# Editing a minibinder against ApaG

The target is the Co2+/Mg2+ efflux protein ApaG from Bacteroidota, possibly a single domain of it.

Target sequence: MITAITEGIKISVESHYKSEYSRIDGSTYYFDYRISIENRNPFTVQLMRRDWFIYDSLDAPKYVSGEGVVGQQPILEPGEIYTYSSGCELSSEIGYMTGHYTFQVTASGKEFPVMIPRFELILPAKLN

Starting binder sequence: RSAASAEDWERLEALADEMFAVIRNSLDSPAGKARLLELAREYKEEARRAGLSAKAYPSLKEEIRRGKITKETARRYVLAMMFANPH

In silico complex, binder last:
């Protein structure tokens, strides 16, 4: 599990290789990840957008951006935690993801970036 | 409707795991195809109850009925259903 804090927003990421979700012929490698977002601020925020950078050792890097996460723009009151799961397919056994969320302070409309800590997408056998 | 909970994601993961097991082990049989459809229906219902986006999914039932389903196409439909809004 990898954790980072930006502007009072705590991001925690846990990821796993999912062989059962991968292509049978071994041409793609599926990894899931679960992200927990905790608002440690005394003010309410909303997750507005995500920006992902996906690095695959055998492919060109990919950039993915859009509104919210998994179809939601969660509003987090002080102390509230939001958790979601998603996944990523690589063409290789080794890569990583990184990026940021854009949050908004609901009362003022001010936006600020929140770092997503880099997490590795590596088959367990390759970690040796 | 509140945001999906950790328990909601755990239930969805359990259903996804079972769908992929059917794809890998049982898809060639009529019983396996029927089980996959049942699990896909349950996944969509659980996602709806958790407040997740109900974007249009590929029609798995139509692909099975037309005899076009393979392990790879079934895998793609399940992933598309799970990640209607990826990342």
């Amino acid at each position: 599990m990898i954790t980072a804090i930006t502007e009072g927003i705590k991001i925690s990421v846990e990821s796993h290789y999912k062989s059962e979700y991968s292509r049978i012929d071994g041409s793609t490698y599926y990894f899931d990840y679960r992200i927990s977002i905790e608002n440690r601020n005394p003010f309410t925020v909303q997750l507005m957008r995500r920006d992902w950078f996906i690095y695959d050792s055998l492919d060109a890097p990919k950039y993915v951006s859009g509104e919210g996460v998994v179809g939601q723009q969660p509003i987090l009151e002080p102390g509230e935690i939001y958790t979601y799961s998603s996944g990523c397919e690589l063409s290789s056994e080794i890569g990583y993801m990184t990026g940021h969320y854009t949050f908004q302070v609901t009362a003022s409309g001010k936006e600020f970036p929140v770092m997503i800590p880099r997490f590795e997408l590596i088959l367990p056998a390759k970690l040796n | 409707r509140s945001a999906a909970s950790a328990e909601d994601w755990e239930r969805l993961e359990a259903l996804a795991d079972e769908m992929f097991a059917v794809i890998r082990n049982s898809l060639d049989s009529p019983a396996g195809k029927a089980r996959l459809l049942e699990l896909a229906r349950e996944y969509k219902e659980e996602a709806r109850r958790a407040g997740l986006s109900a974007k249009a999914y590929p029609s798995l039932k139509e692909e099975i009925r037309r005899g076009k389903i393979t392990k790879e196409t079934a895998r793609r439909y399940v992933l598309a259903m799970m990640f209607a809004n990826p990342h």

Every complex described here is a computed model, so each binding outcome is a prediction rather than a measurement.

## 1. What does valine in place of Leu52 do?

The edit is predicted to be neutral, and the starting design remains the current lead. Leu52, in a binder loop, rests against target Gln72, whereas the shorter valine only grazes target Val70 and Gln72. Leucine's extra reach seems to matter little here.

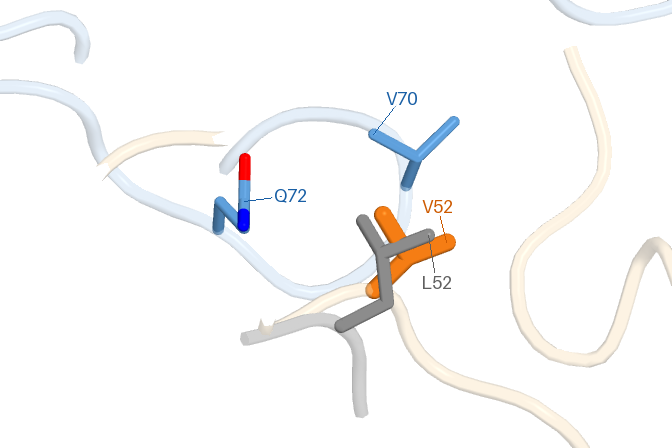
Valine in place of Leu52 near target Val70 and Gln72, with the old side chain gray, the new one orange and target residues blue. The close-ups each come from a single predicted structure, whose polar contacts are dashed; a bond that most other predictions lack is treated as absent in the text.

## 2. How does asparagine in place of Asp17 fare?

It is expected to reduce affinity sharply and is dropped. Asp17, on the binder's first helix, forms a salt bridge with target Lys18 and hydrogen-bonds to target Tyr21. Asparagine is similar in size but uncharged, and the variant cannot be placed reliably on the target. The negative charge is probably essential.

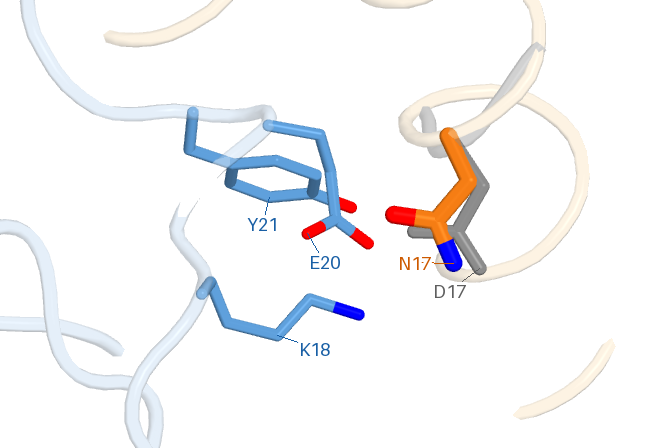
Asparagine in place of Asp17, overlaid on the earlier design's pose, with target Lys18, Glu20 and Tyr21.

## 3. What comes of leucine in place of Glu13?

This edit is predicted to be very damaging, so Glu13 stays. One helical turn from Asp17, it pairs with target Lys18 and Arg34, despite the like charge of target Asp32 nearby. Leucine leaves no dependable binding pose, presumably because a hydrocarbon side chain cannot satisfy those positive partners.

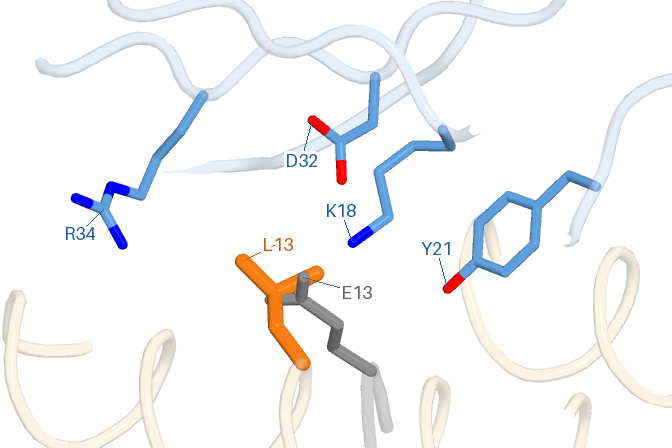
Leucine in place of Glu13, with target Lys18, Tyr21, Asp32 and Arg34.

## 4. What happens with leucine in place of Phe20?

The change is computed to be strongly unfavorable and is not kept. Phe20, further along the first helix, lies against target Glu20 and Tyr21. Although leucine is also hydrophobic, the model finds no convincing arrangement for it, which suggests that shape matters here too.

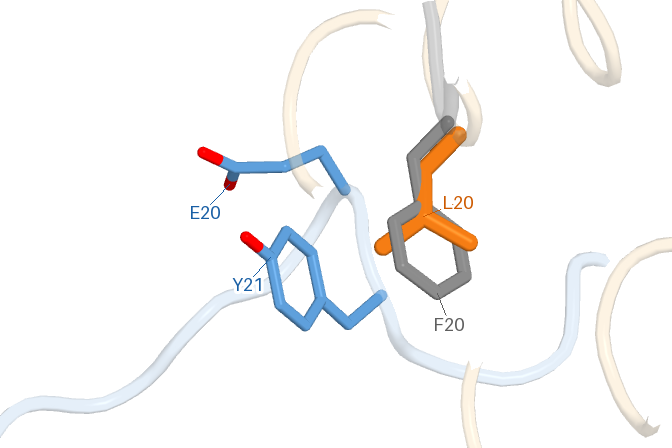
Leucine in place of Phe20, overlaid on the earlier design's pose, with target Glu20 and Tyr21.

## 5. What is the effect of histidine in place of Arg24?

Histidine is predicted to be tolerated, without displacing the current lead. Arg24, on the first helix, hydrogen-bonds to the backbone of target Ser19 and leans on target Glu20. Histidine bonds to the Glu20 backbone instead and touches target Glu20 and Ile24, apparently an even trade.

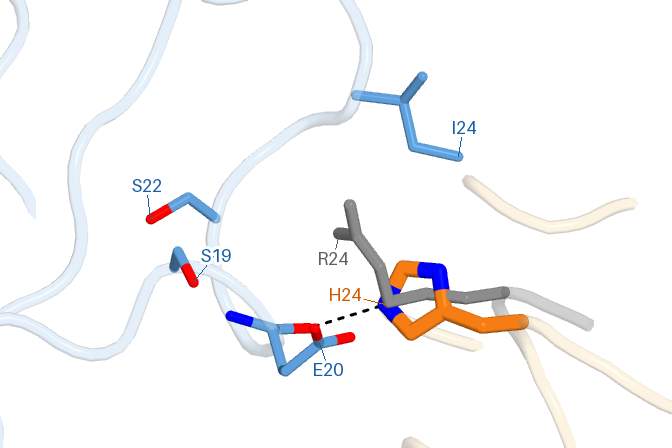
Histidine in place of Arg24, with target Ser19, Glu20, Ser22 and Ile24.

## 6. How does proline in place of Phe20 turn out?

It is predicted to be severely deleterious and is discarded. The ring that met target Glu20 and Tyr21 is gone, and no reliable pose emerges. Proline lacks a backbone amide hydrogen, so it may also distort the binder's first helix.

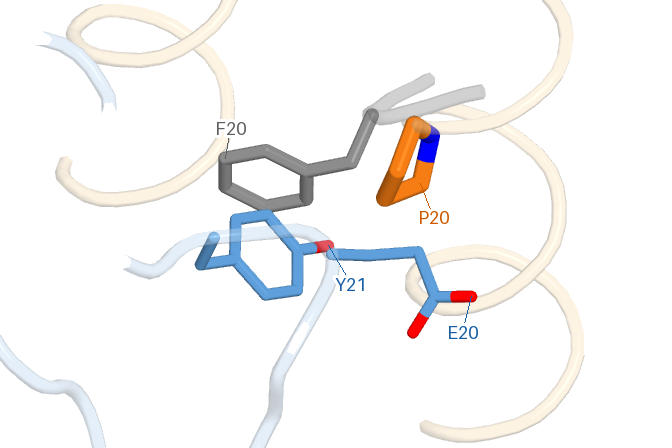
Proline in place of Phe20, with target Glu20 and Tyr21.

## 7. What does tyrosine in place of Phe20 do?

Tyrosine is expected to reduce affinity, though less than leucine or proline, and is passed over. It adds only a hydroxyl to the ring, yet its placement against target Glu20 and Tyr21 becomes uncertain. The added length or polarity may fit poorly.

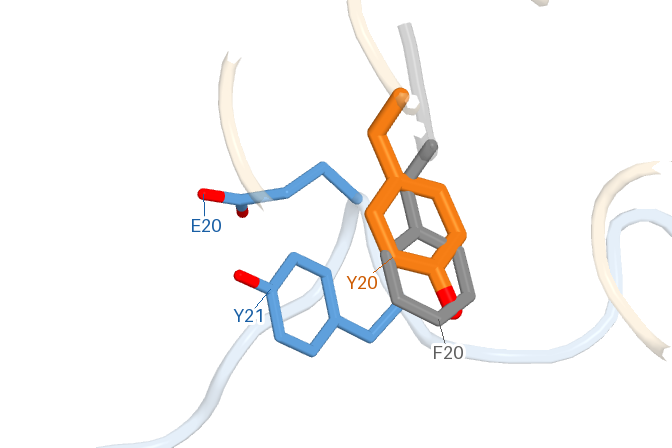
Tyrosine in place of Phe20, with target Glu20 and Tyr21.

## 8. What follows from tryptophan in place of Phe20?

This edit is predicted to be highly harmful, and the starting design still leads. Again there is no trustworthy pose. The double ring may be too bulky for the spot phenylalanine occupies beside target Glu20 and Tyr21.

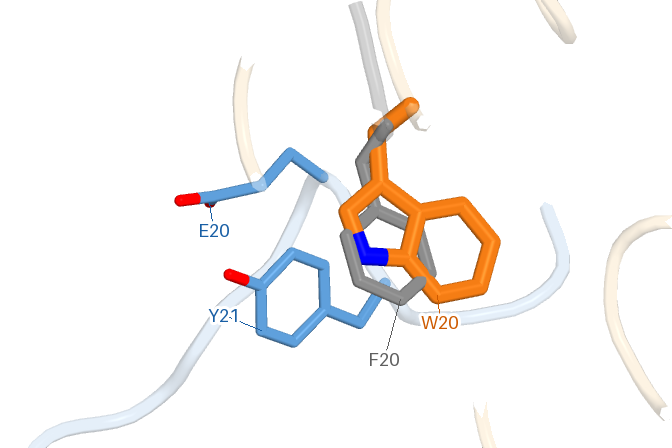
Tryptophan in place of Phe20, with target Glu20 and Tyr21.

## 9. How does aspartate in place of Pro86 fare?

The edit is expected to enhance affinity, and the variant becomes the current lead. Pro86, in the binder's tail, hydrogen-bonds through its backbone to target Arg50. Aspartate keeps that bond and adds a salt bridge to the same arginine. This charge pairing plausibly outweighs losses elsewhere, including binder Phe83's contact with target Gly87 and binder Asn85's with target Val70.

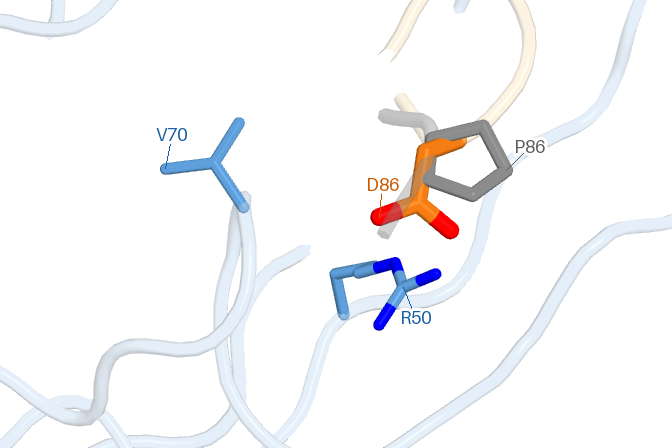
Aspartate in place of Pro86, with target Arg50 and Val70.

## 10. What comes of valine in place of Ala3?

Valine is predicted to be harmless but no improvement, so alanine stays. Either residue, in the binder's opening loop, sits against target Tyr82. Gains elsewhere, such as binder Ala16 meeting target Tyr21, may offset binder His87 losing touch with target Ile54 and Val64.

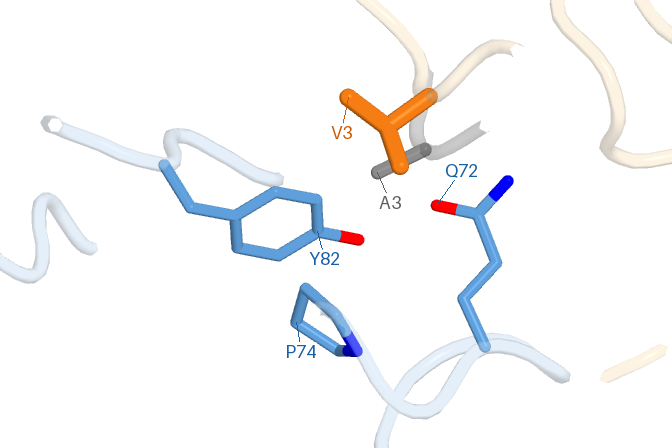
Valine in place of Ala3, with target Gln72, Pro74 and Tyr82.

## 11. What happens with histidine in place of Leu79?

A large drop in affinity is predicted, and the edit is set aside. Leu79, on the binder's fourth helix, packs against target Tyr30. With histidine the complex has no well-defined pose, suggesting that a polar ring substitutes poorly for leucine on this aromatic surface.

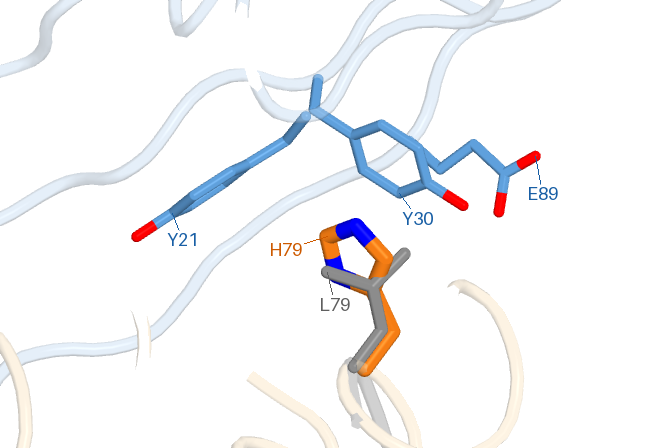
Histidine in place of Leu79, with target Tyr21, Tyr30 and Glu89.

## 12. What is the effect of lysine in place of Ala4?

It is computed to be unfavorable and goes no further. Ala4, in the opening loop, only brushes target Gln72 and Thr83. Lysine forms a salt bridge with target Glu80, lies on target Tyr82 and makes a backbone hydrogen bond with Thr83. However, binder Ala3 loses Tyr82, and binder His87 loses target Ile54 and Val64. Valine at position 3 cost His87 the same packing without predicted harm, so the contacts do not fully explain this outcome.

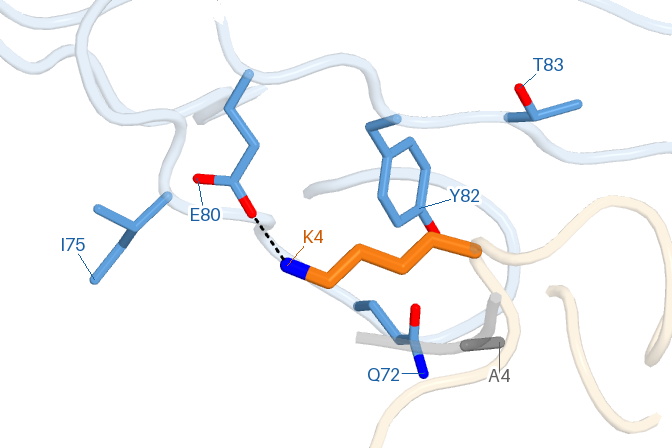
Lysine in place of Ala4, with target Gln72, Ile75, Glu80, Tyr82 and Thr83.

## 13. How does proline in place of Ser53 turn out?

Proline is predicted to be advantageous and joins Asp86 in the current lead. Ser53, in a binder loop, has no consistent contact with the target. Proline settles against target Gly71, while binder Ala16 gains contact with target Tyr21. Glycine leaves its backbone exposed for a ring to approach, and proline may also stiffen the loop.

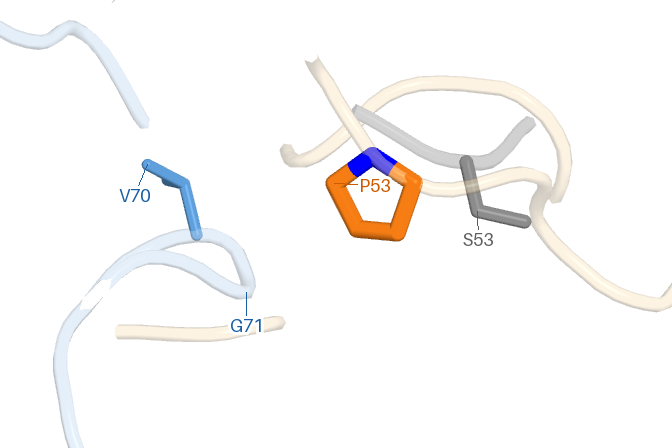
Proline in place of Ser53, with target Val70 and Gly71.

## 14. What does tyrosine in place of Asn85 do?

The edit is predicted to be very damaging and is dropped. Asn85, in the tail, lightly touches the target strand from Ser86 to Glu89. Tyrosine makes no lasting contact, and binder Phe83 comes away from target Val70. The large ring may upset how the tail lies, though such small contact changes explain the size of the effect poorly.

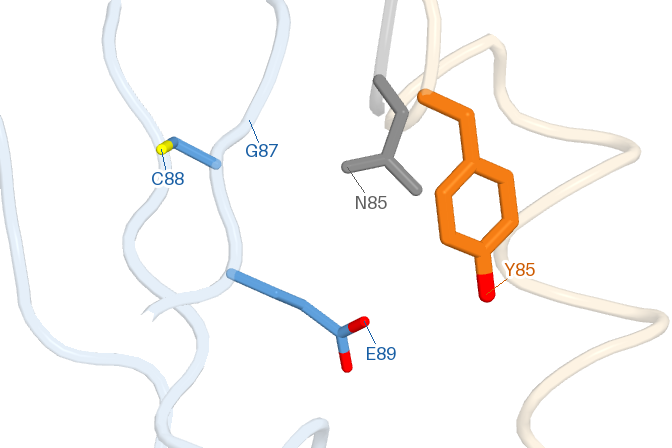
Tyrosine in place of Asn85, with target Gly87, Cys88 and Glu89.

## 15. What follows from phenylalanine in place of Met82?

It is predicted to be deleterious, so methionine stays. Both side chains, on the fourth helix, pack against target Tyr21. With phenylalanine, binder Ala16 loses contact with that tyrosine while binder Asp17 gains some, and binder Glu13 exchanges its salt bridge to target Lys18 for a hydrogen bond to target Ser85. The rigid ring seems to disturb a cluster that flexible methionine accommodates.

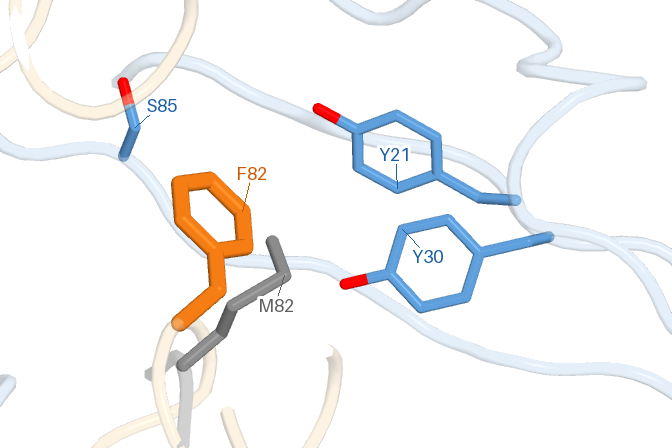
Phenylalanine in place of Met82, with target Tyr21, Tyr30 and Ser85.

## 16. How does isoleucine in place of Phe20 fare?

This edit is predicted to be beneficial and is carried forward with Pro53 and Asp86. Isoleucine preserves the packing on target Glu20 and Tyr21. Elsewhere, binder Leu79 reaches target Glu89, and binder His87 gains packing on target Tyr33 and a backbone hydrogen bond to target Tyr84.

A compact side chain branched near the backbone may seat the binder better. The contacts do not reveal why leucine fared so differently, and it was tried before Pro53 and Asp86 were present.

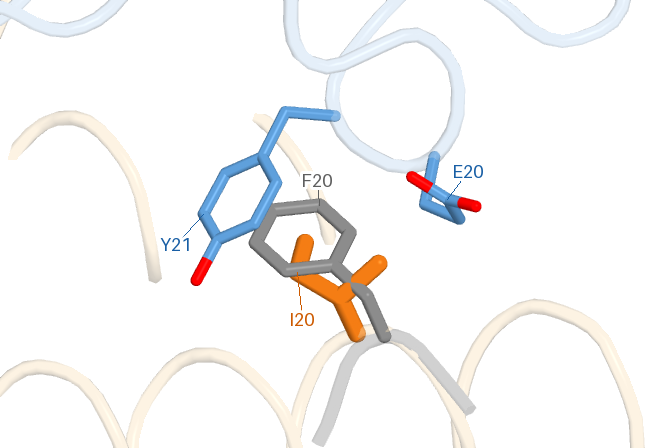
Isoleucine in place of Phe20, with target Glu20 and Tyr21.

## 17. What happens with aspartate in place of Glu13?

Aspartate is expected to reduce affinity greatly and is not adopted. It keeps the salt bridge to target Arg34 and hydrogen-bonds to target Ser85, but loses target Lys18. Binder Leu79 and Asn85 also lose contacts with target Glu89. Considering leucine's result too, this position appears to need both glutamate's charge and its reach.

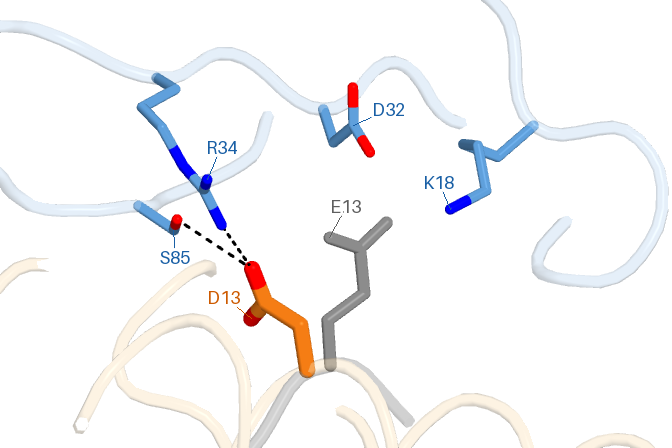
Aspartate in place of Glu13, with target Lys18, Asp32, Arg34 and Ser85.

## 18. What comes of glutamine in place of Arg1?

The change is predicted to be harmful, and arginine is retained. At the binder's N-terminus, Arg1 rests on target Glu77 and forms a salt bridge with it. Uncharged glutamine holds no steady contact, and binder His87 loses its packing on target Tyr33 and its bond to target Tyr84. The charge pair likely helps tether this end.

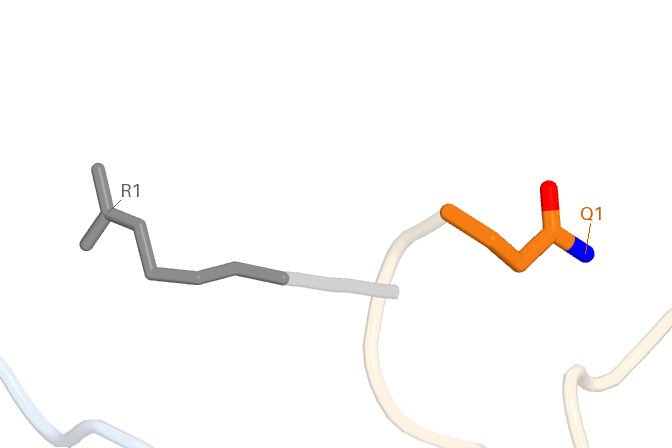
Glutamine in place of Arg1, with the old binder overlaid on the new pose and no target residue near enough to draw.

## 19. What is the effect of leucine in place of Ala6?

Leucine is computed to be strongly unfavorable, leaving the current lead unchanged. Ala6, on the first helix, makes no regular target contact. Leucine presses on target Arg34, and binder Glu10 loses its salt bridge to that arginine, possibly through crowding. Binder Asn85 also loses its hydrogen bonds to target Glu89. Binder Asp86 gains a salt bridge to target Arg50 and a bond to the backbone of target Val70, apparently without making up the loss.

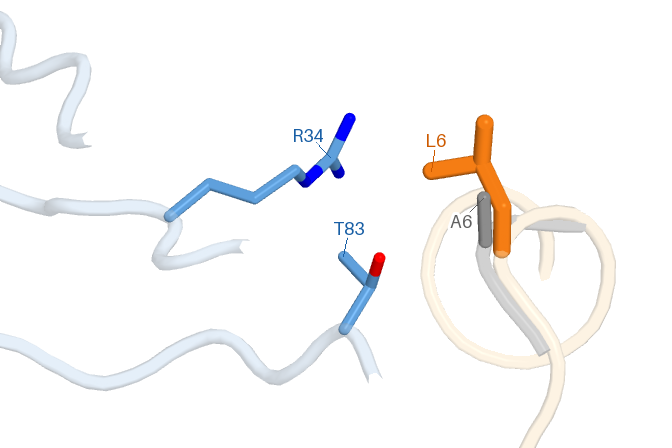
Leucine in place of Ala6, with target Arg34 and Thr83.

## What ApaG wants from a binder

The best design overall carries Ile20, Pro53 and Asp86. It is predicted to bind far better than the starting design, with a confidently modeled interface.

Final binder sequence: RSAASAEDWERLEALADEMIAVIRNSLDSPAGKARLLELAREYKEEARRAGLPAKAYPSLKEEIRRGKITKETARRYVLAMMFANDH

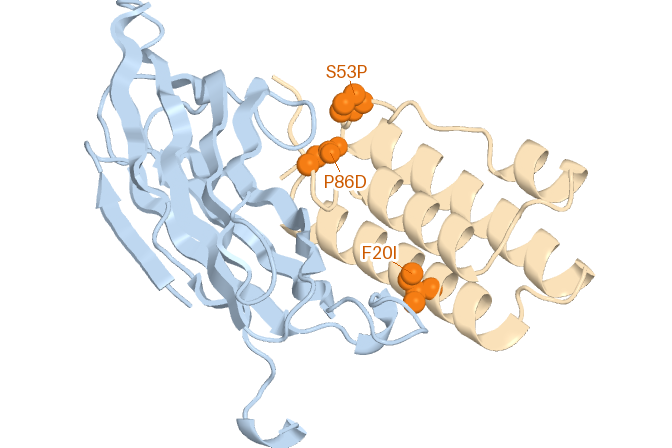
The whole final complex, with the target pale blue, the binder pale orange and side chains that differ from the start as orange spheres.

The predictions favor an acidic face on the binder's first helix, with Glu10, Glu13 and Asp17 meeting target Lys18 and Arg34, and a positive Arg1 opposite target Glu77. Around target Tyr21 and Tyr30, they favor nonpolar side chains of particular shapes: binder Ile20, Leu79 and Met82. Binder Pro53 suits target Gly71. In the tail, they favor Asn85 along the target's strand and Asp86 beside target Arg50, although that salt bridge is absent from the final model.

Binder Trp9, against target Val70, Tyr84 and Ser85, and binder His87, among target Tyr33, Trp52, Ile54 and Val64, also form much of the modeled interface, but neither was varied. Binder positions 3, 24 and 52 appear to allow some latitude.

The predictions argue against removing charge at binder positions 1, 13 or 17, shortening Glu13, or putting histidine at 79. They also disfavor leucine, proline or larger rings at 20, and the bulkier residues tried at 4, 6, 82 and 85, even where these create new contacts.